# An antibody Fv interface with a bacterial DUF7716 protein

## The starting design and its site

The starting design is an antibody Fv that sits across an acidic surface of a bacterial DUF7716 domain-containing protein, chiefly through its heavy-chain loops. All structures and binding outcomes described here are computational predictions, and none has been measured.

Target sequence: MRKHQELSLEQIIEQVRVDKLVSDDFCIYGKEDGELRLNSLYWVSAYPDVVEDRDIYPTDVEEQDLQLVYYGEQLIDVLSVALEEKPEASHQDLVEALNYYQQHDSFIKFED

Starting design: VH: QVQLVQSGAEVKKPGASVKVSCKAFGYTFLHYPIHWVRQAPGQGLEWVGWIFPHVGITNYAQKFQGRVTMTRDTSISTAYMELSRLRSDDTAVYYCARYSYLARALDIWGQGTMVTVSS VL: DIQMTQSPSSVSASVGDRVTIACRASESIDNRLNWYQQRPGKAPQLLIYAASKLRSGVPSRFSGSGSGTDFTLTINSLQPEDFATYYCQQSTFSLITFGGGTKLEIK

Predicted complex (target, then binder):
């Protein structure tokens, strides 16, 4: 996924879902603390540096006063688990999985 | 504190199986892959495979396909590696290690479990 | 599969020396290269990740560099506790390959 750009969550999900060669060398950042939404915008940038057990955000992230939302590999793993359980999951289903993981420290279980 | 604690040393005969446990403390066990790495005496590190504890999805190195089984008991935050049809060249220290999404590396290692296979 | 070639396999050095260890990947792995230190009788410990980033608590005399296929671990001003075996390791899409190791011995 190309860094230093703003994408909707829907665009991020779709790029992860269809691009079998997608790089996981990115993180997504946002201004809002709380629930992720399909049509909300997120900043795609590099991983934080760690100095003395403290995360140091990339300059472009700090200049925009953004907060880490997901590590790229973590986002991909959550989506993969959701799609393993429900291969026909909609984009909204996948957003629910991402929110569930952050709120419950657990993966969503889709029920019919 | 974050740590992984493994079961004690084992001595086995060729053809037997061994099951090593790895109990997690101080973090959310379900949300991080656990890798298994072995080291024969005087040799380097050899990746065996990983398990993702939540759903039990596994990925094994081709060398171990058909002989290794990785499982977990989420109720006690414990991962297991079982190796069957043991032979003398399976003698090694077996480590479990947690995968860190931040570092994209194995950041926490268990103390290791010595498995000795001899007649 | 990606092969990791580590050199030298062993090196003898004295306290205060500068030591350089090389690691080469068979294809580009960008910066997905980690270094581990293993003291005798102990489990490996993560030293450097993302080619050049030091784990918390690792002394600044350790540094990592490189990208793509060629990577280097450097120890400036070697200390007694640095005599250990060092492993490079790549991780791409849940695949892990270790280098063969470099044993650093006291001269």

The prefixes H: and L: mark the binder's heavy and light chains, and unprefixed residues belong to the target. Numbering is sequential along each chain and follows no antibody scheme.

CDR-H3 lies against the helix bearing Glu73 and Asp77 and reaches Asp25, Tyr47 and Val50. CDR-H1 meets the loop around Asp105, while CDR-H2 covers Val81 and Phe107. The light chain contacts Asp24, Asp49, Asp53 and Glu73. Each candidate is made from, and compared with, the best design so far, called the working design.

## CDR-H3 and the acidic surface

The first candidate is H:p.Arg104Ile/L:p.Phe93Tyr. H:Arg104 forms a salt bridge with Asp25 and rests against Tyr47 and Glu73, whereas L:Phe93 only grazes Val22 and Asp24. Predicted binding with this pair worsens. No reliable pose emerges; isoleucine's lack of charge is a plausible cause, although the mutations are not separated.

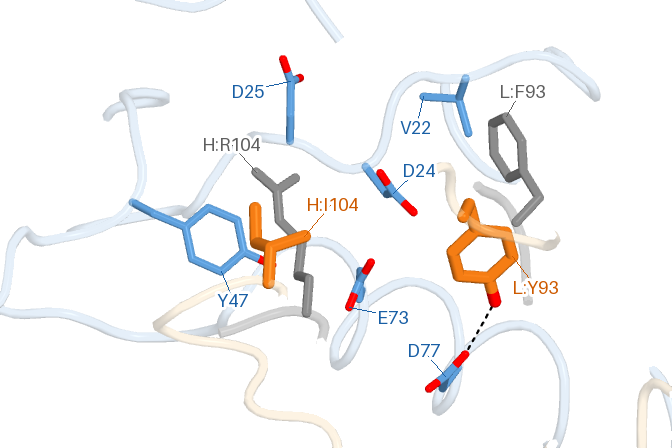
H:p.Arg104Ile/L:p.Phe93Tyr near Val22, Asp24, Asp25 and Tyr47, with old side chains gray, new ones orange and target residues blue. Each close-up shows one of several predicted models, with close polar atoms joined by dashes; only those that persist from model to model count as bonds in the text.

In H:p.Arg104Glu/L:p.Tyr49Trp, the same arginine changes together with a framework tyrosine that touches Val50. Against the target, this form is predicted to perform worse than the working design. Its placement is uncertain, but the nearby carboxylates would probably repel a glutamate.

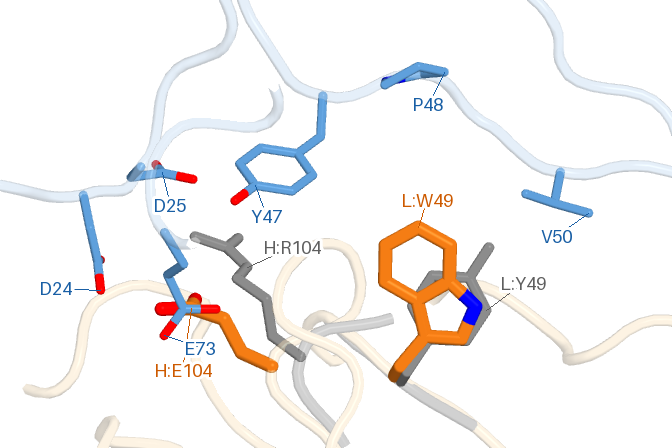
H:p.Arg104Glu/L:p.Tyr49Trp laid onto the earlier design's pose, near Asp24, Asp25, Tyr47 and Val50.

H:p.Arg104Trp replaces only the partner of Asp25. With this mutation, the modelled hold of the binder on the target loosens. The complex is poorly defined, yet the single substitution suggests that aromatic bulk cannot stand in for positive charge.

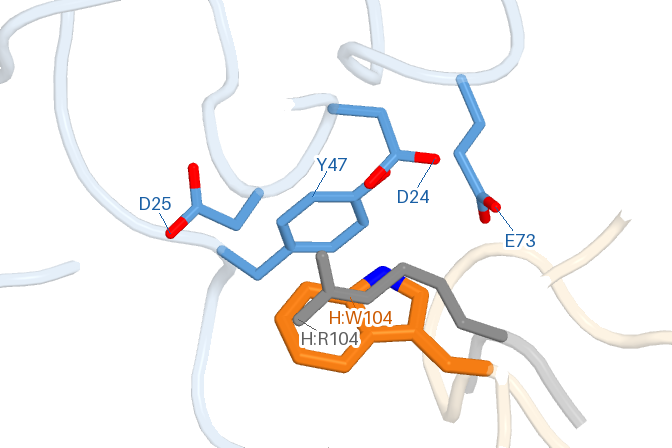
H:p.Arg104Trp beside Asp24, Asp25, Tyr47 and Glu73.

H:p.His31Tyr/H:p.Tyr101Ala alters two loops. H:His31 contacts the target's Tyr101 and the stretch from Asp105 to Phe107, while H:Tyr101 lies on Tyr71, Glu73 and Gln74 and hydrogen-bonds to Asp77. Binding with these mutations is expected to worsen. New contacts cannot be assigned, though alanine could supply neither the ring's packing nor its hydroxyl.

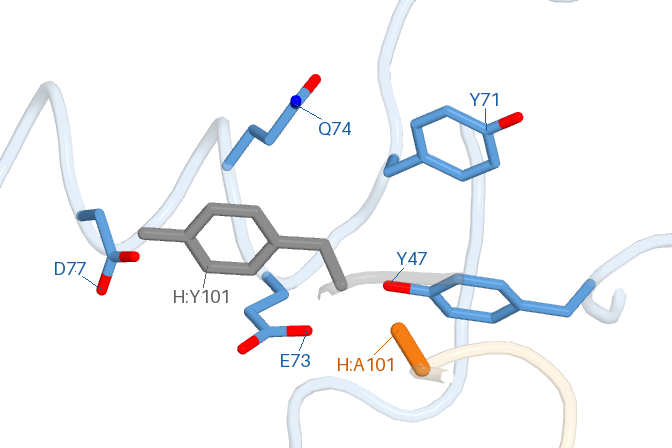
H:p.Tyr101Ala facing Tyr71, Glu73, Gln74 and Asp77.

The candidate H:p.Tyr101Met/L:p.Arg32Tyr exchanges that tyrosine and an arginine that forms salt bridges with Asp24 and Glu73. Its computed performance falls below that of the working design. Without a dependable pose, the loss could reflect the missing bond to Asp77, the missing charge, or both.

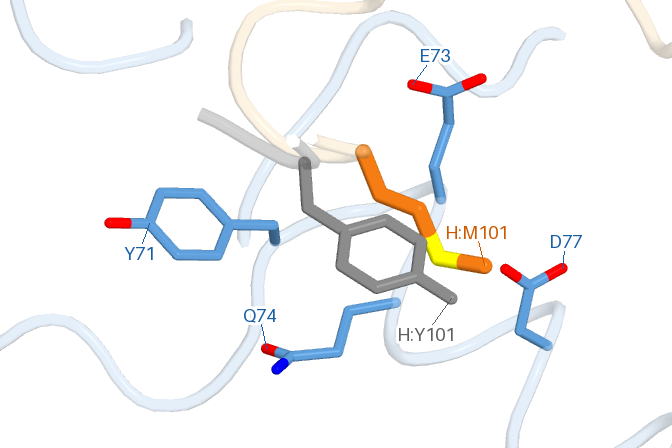
H:p.Tyr101Met laid onto the earlier design's pose, with Tyr71, Glu73, Gln74 and Asp77.

## The Glu73 helix and its flanks

H:p.His54Ser/L:p.Ser94His changes a CDR-H2 histidine resting on Phe107 and a CDR-L3 serine with no persistent target contact. With this pair, the predicted hold on the target tightens, and both mutations enter the working design. H:Ser54 sits against Ser106, and L:His94 hydrogen-bonds to Glu73 and Asp77. Reaching these acids with a longer side chain may help, but so may the smaller residue in CDR-H2.

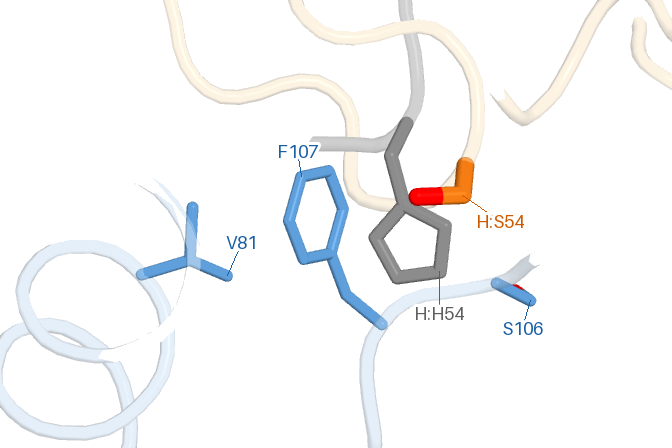
H:p.His54Ser beside Val81, Ser106 and Phe107.

In H:p.Tyr101Arg/L:p.Ser56Thr, the tyrosine on the helix is replaced along with a serine that hydrogen-bonds to Asp53. Predicted binding with these mutations worsens sharply. No trustworthy arrangement is obtained; positive charge may be a poor substitute for the ring's shape, even beside acids.

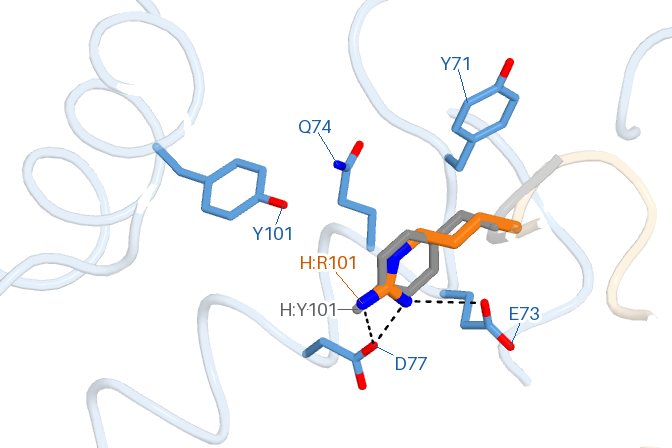
H:p.Tyr101Arg near Tyr71, Glu73, Gln74 and Asp77.

H:p.Phe52Tyr/H:p.Tyr101Lys puts lysine in that tyrosine's place and adds a hydroxyl to the ring contacting Asp77, Val81 and Phe107. Against the target, this form is computed to perform far worse than the working design. Its pose is unresolved. Lysine probably packs less well than tyrosine, and the added hydroxyl may fit poorly among largely nonpolar neighbours.

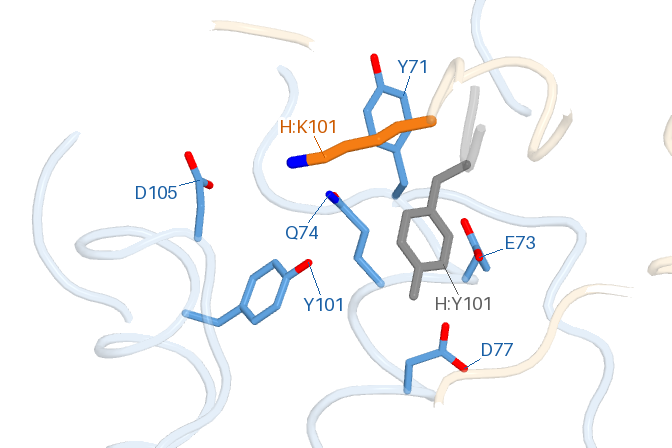
H:p.Tyr101Lys near Tyr71, Glu73, Asp77 and Asp105.

H:p.Thr28Asn/H:p.Arg104Phe replaces a threonine touching Asp105 and the arginine that meets Asp25 and Tyr47. With this pair, the modelled hold loosens greatly. The contacts are uncertain, but the result agrees with the earlier losses whenever H:104 gives up its positive charge.

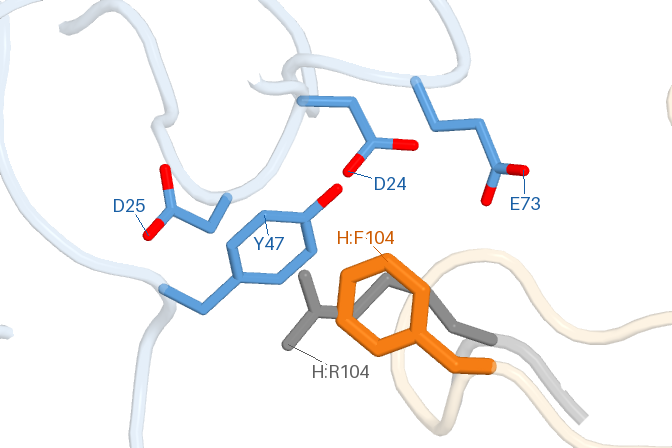
H:p.Arg104Phe beside Asp24, Asp25, Tyr47 and Glu73.

The candidate H:p.His31Gly/L:p.His94Ser removes two histidines. The first now hydrogen-bonds to the target's Tyr101 and Asp105, and the second to Glu73 and Asp77. Predicted binding with these mutations holds about level, and the working design stays. H:Gly31 bonds to the same partners through its backbone, while L:Ser94 makes no lasting contact. Elsewhere, H:Ser54 gains Phe107 and L:Lys53 loses its packing against Asp49. The main chain may therefore do much of the work at H:31, although opposing effects could be cancelling.

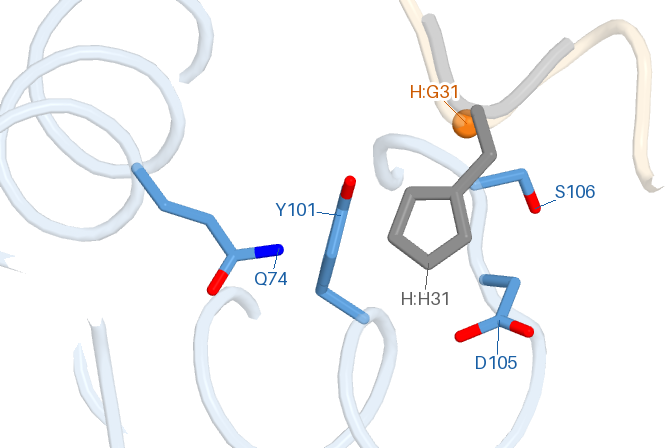
H:p.His31Gly with the target's Gln74, Tyr101, Asp105 and Ser106.

H:p.Phe52Tyr/H:p.Tyr101Arg again changes the rings that meet Asp77. This form is predicted to perform far worse than the working design. It has no well-defined pose, and loss of H:Tyr101, shared with several earlier candidates, is a likely contributor.

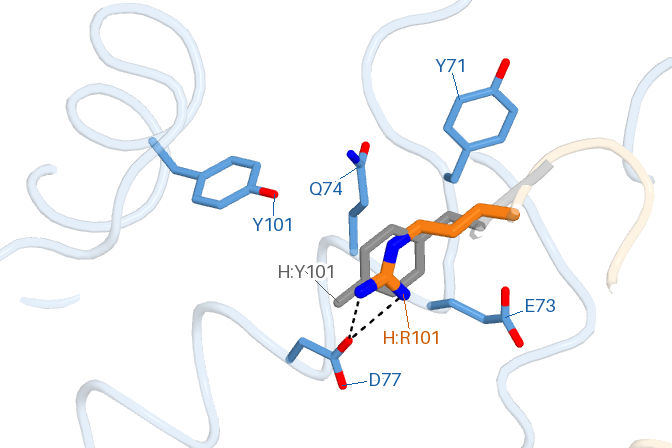
H:p.Tyr101Arg with the target's Tyr71, Glu73, Asp77 and Tyr101.

H:p.Arg104Lys exchanges the partner of Asp25 and Tyr47 for another basic residue. With this mutation, the computed hold is essentially unchanged, and arginine is retained. Lysine still lies on Tyr47 but pairs with Asp24; meanwhile H:Leu30 gains Asp105 and L:Lys53 loses its packing with Asp49. The requirement thus appears to be a long, positive side chain able to reach either aspartate.

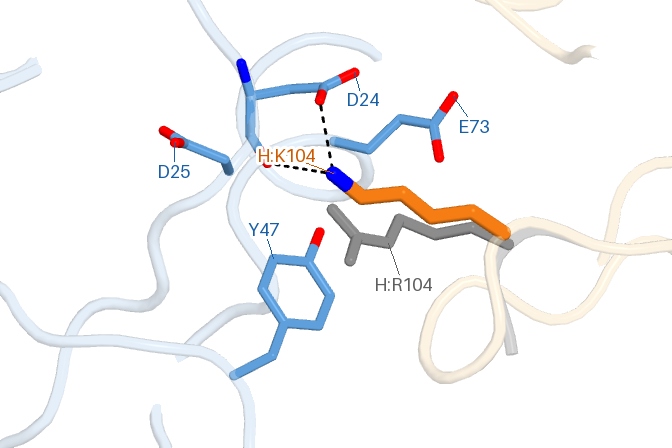
H:p.Arg104Lys beside Asp24, Asp25, Tyr47 and Glu73.

L:p.Asp30Ile/L:p.His94Ser replaces an aspartate lacking stable target contacts and the histidine bonded to Glu73 and Asp77. Binding with this pair is expected to worsen. Neither new residue engages the target steadily, and L:Lys53 again loses its packing with Asp49, although H:Arg104 adds a salt bridge to Asp24. Losing the histidine's bonds may matter, but the same reversion is tolerated alongside H:Gly31, so the cause remains open.

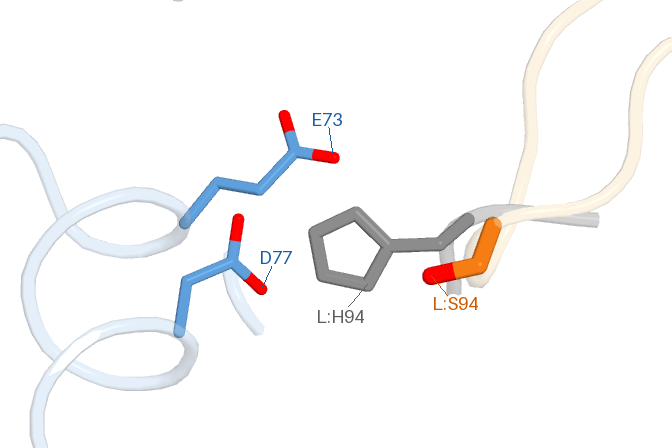
L:p.His94Ser opposite Glu73 and Asp77.

## The Asp105 loop and the Val50 patch

H:p.His31Lys changes only the histidine bonded to the target's Tyr101 and Asp105. Against the target, this form is predicted to perform far better than the working design, which it replaces. Lysine makes the backbone hydrogen bonds seen with glycine and adds a salt bridge to Asp105, while H:Arg104 also reaches Asp24. Charge pairing on top of the backbone anchor probably explains the gain.

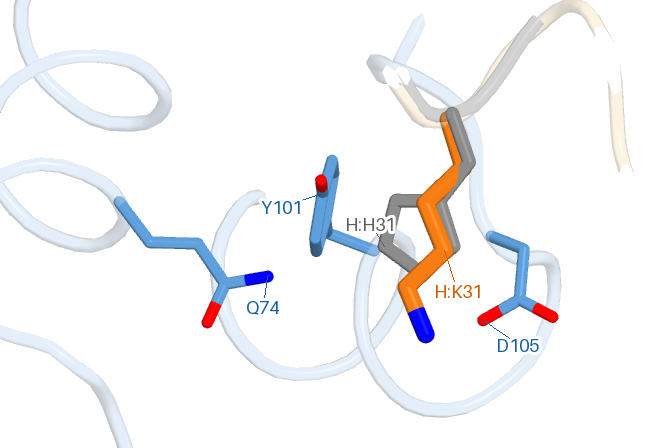
H:p.His31Lys with the target's Gln74, Tyr101 and Asp105.

H:p.Leu30Thr/H:p.Leu102Phe replaces one leucine touching Ser106 and another lying on Pro48, Val50 and Tyr71. With this pair, the modelled hold tightens, and both mutations are carried forward. H:Thr30 hydrogen-bonds to Ser106 and the backbone of Asp105, while H:Phe102 keeps the leucine's partners. A hydroxyl plausibly suits the polar loop, and a ring may cover the hydrophobic patch more fully, but their contributions cannot be separated.

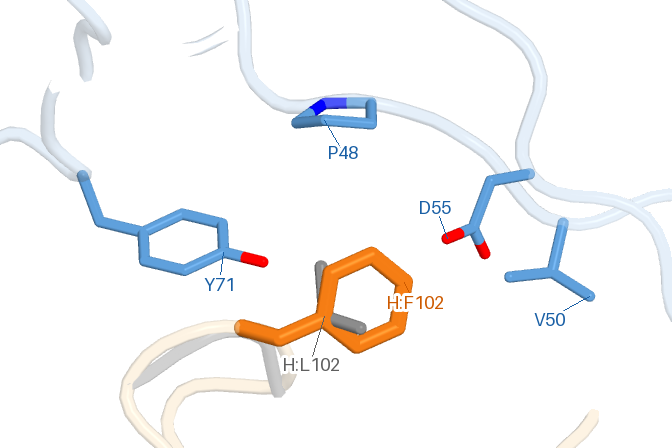
H:p.Leu102Phe near Pro48, Val50, Asp55 and Tyr71.

H:p.Lys31Phe substitutes an aromatic ring for the lysine paired with Asp105. Predicted binding with this mutation worsens sharply, so lysine stays. Phenylalanine preserves the backbone bonds and rests against the target's Tyr101 and Asp105, which points to the lost salt bridge as the likely cause.

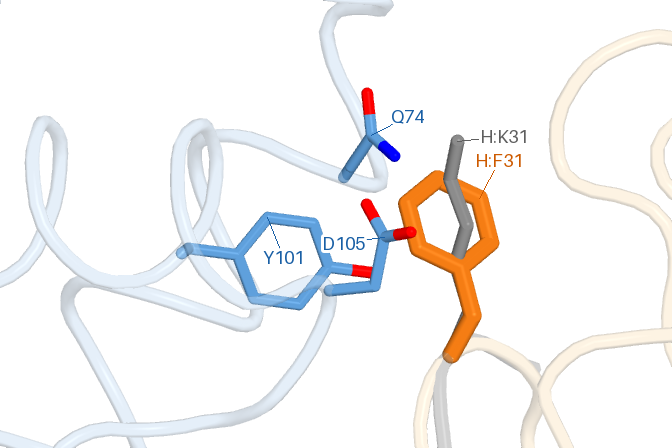
H:p.Lys31Phe with the target's Gln74, Tyr101 and Asp105.

## The interface as a whole

The highest-ranked design carries H:p.Leu30Thr/H:p.His31Lys/H:p.His54Ser/H:p.Leu102Phe/L:p.Ser94His. It is predicted to bind far better than the starting design, and its interface is modelled with confidence.

Final design: VH: QVQLVQSGAEVKKPGASVKVSCKAFGYTFTKYPIHWVRQAPGQGLEWVGWIFPSVGITNYAQKFQGRVTMTRDTSISTAYMELSRLRSDDTAVYYCARYSYFARALDIWGQGTMVTVSS VL: DIQMTQSPSSVSASVGDRVTIACRASESIDNRLNWYQQRPGKAPQLLIYAASKLRSGVPSRFSGSGSGTDFTLTINSLQPEDFATYYCQQSTFHLITFGGGTKLEIK

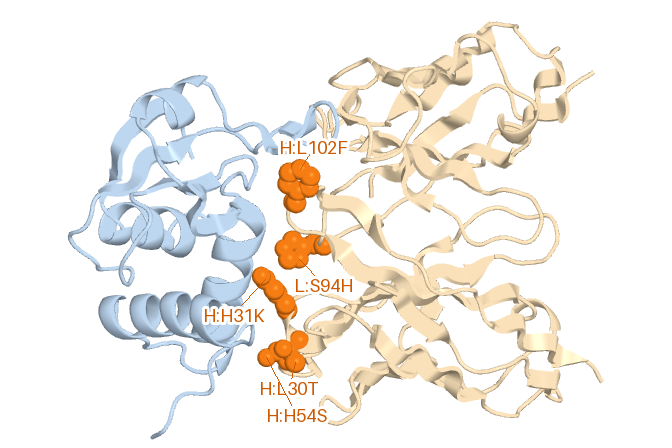
The final complex, with the target pale blue, the binder pale orange and side chains that differ from the start as orange spheres.

The predictions favor positive charge at specific sites: lysine at H:31 against Asp105, and arginine or lysine at H:104 against Asp24 or Asp25. On the helix they favor keeping H:Tyr101, which combines broad packing with a hydrogen bond to Asp77, together with H:Phe52 against Val81 and Phe107 and L:Arg32 between Asp24 and Glu73. None of these three is mutated alone, so their individual importance is inferred.

Small hydroxyl-bearing residues at H:30 and H:54, phenylalanine at H:102 and histidine at L:94 are favored only as members of pairs, and L:His94 is not among the final model's contacts. The predictions argue against neutral or acidic residues at H:104, against trading H:Lys31 for a nonpolar ring, and against small or flexible replacements for H:Tyr101, even positively charged ones.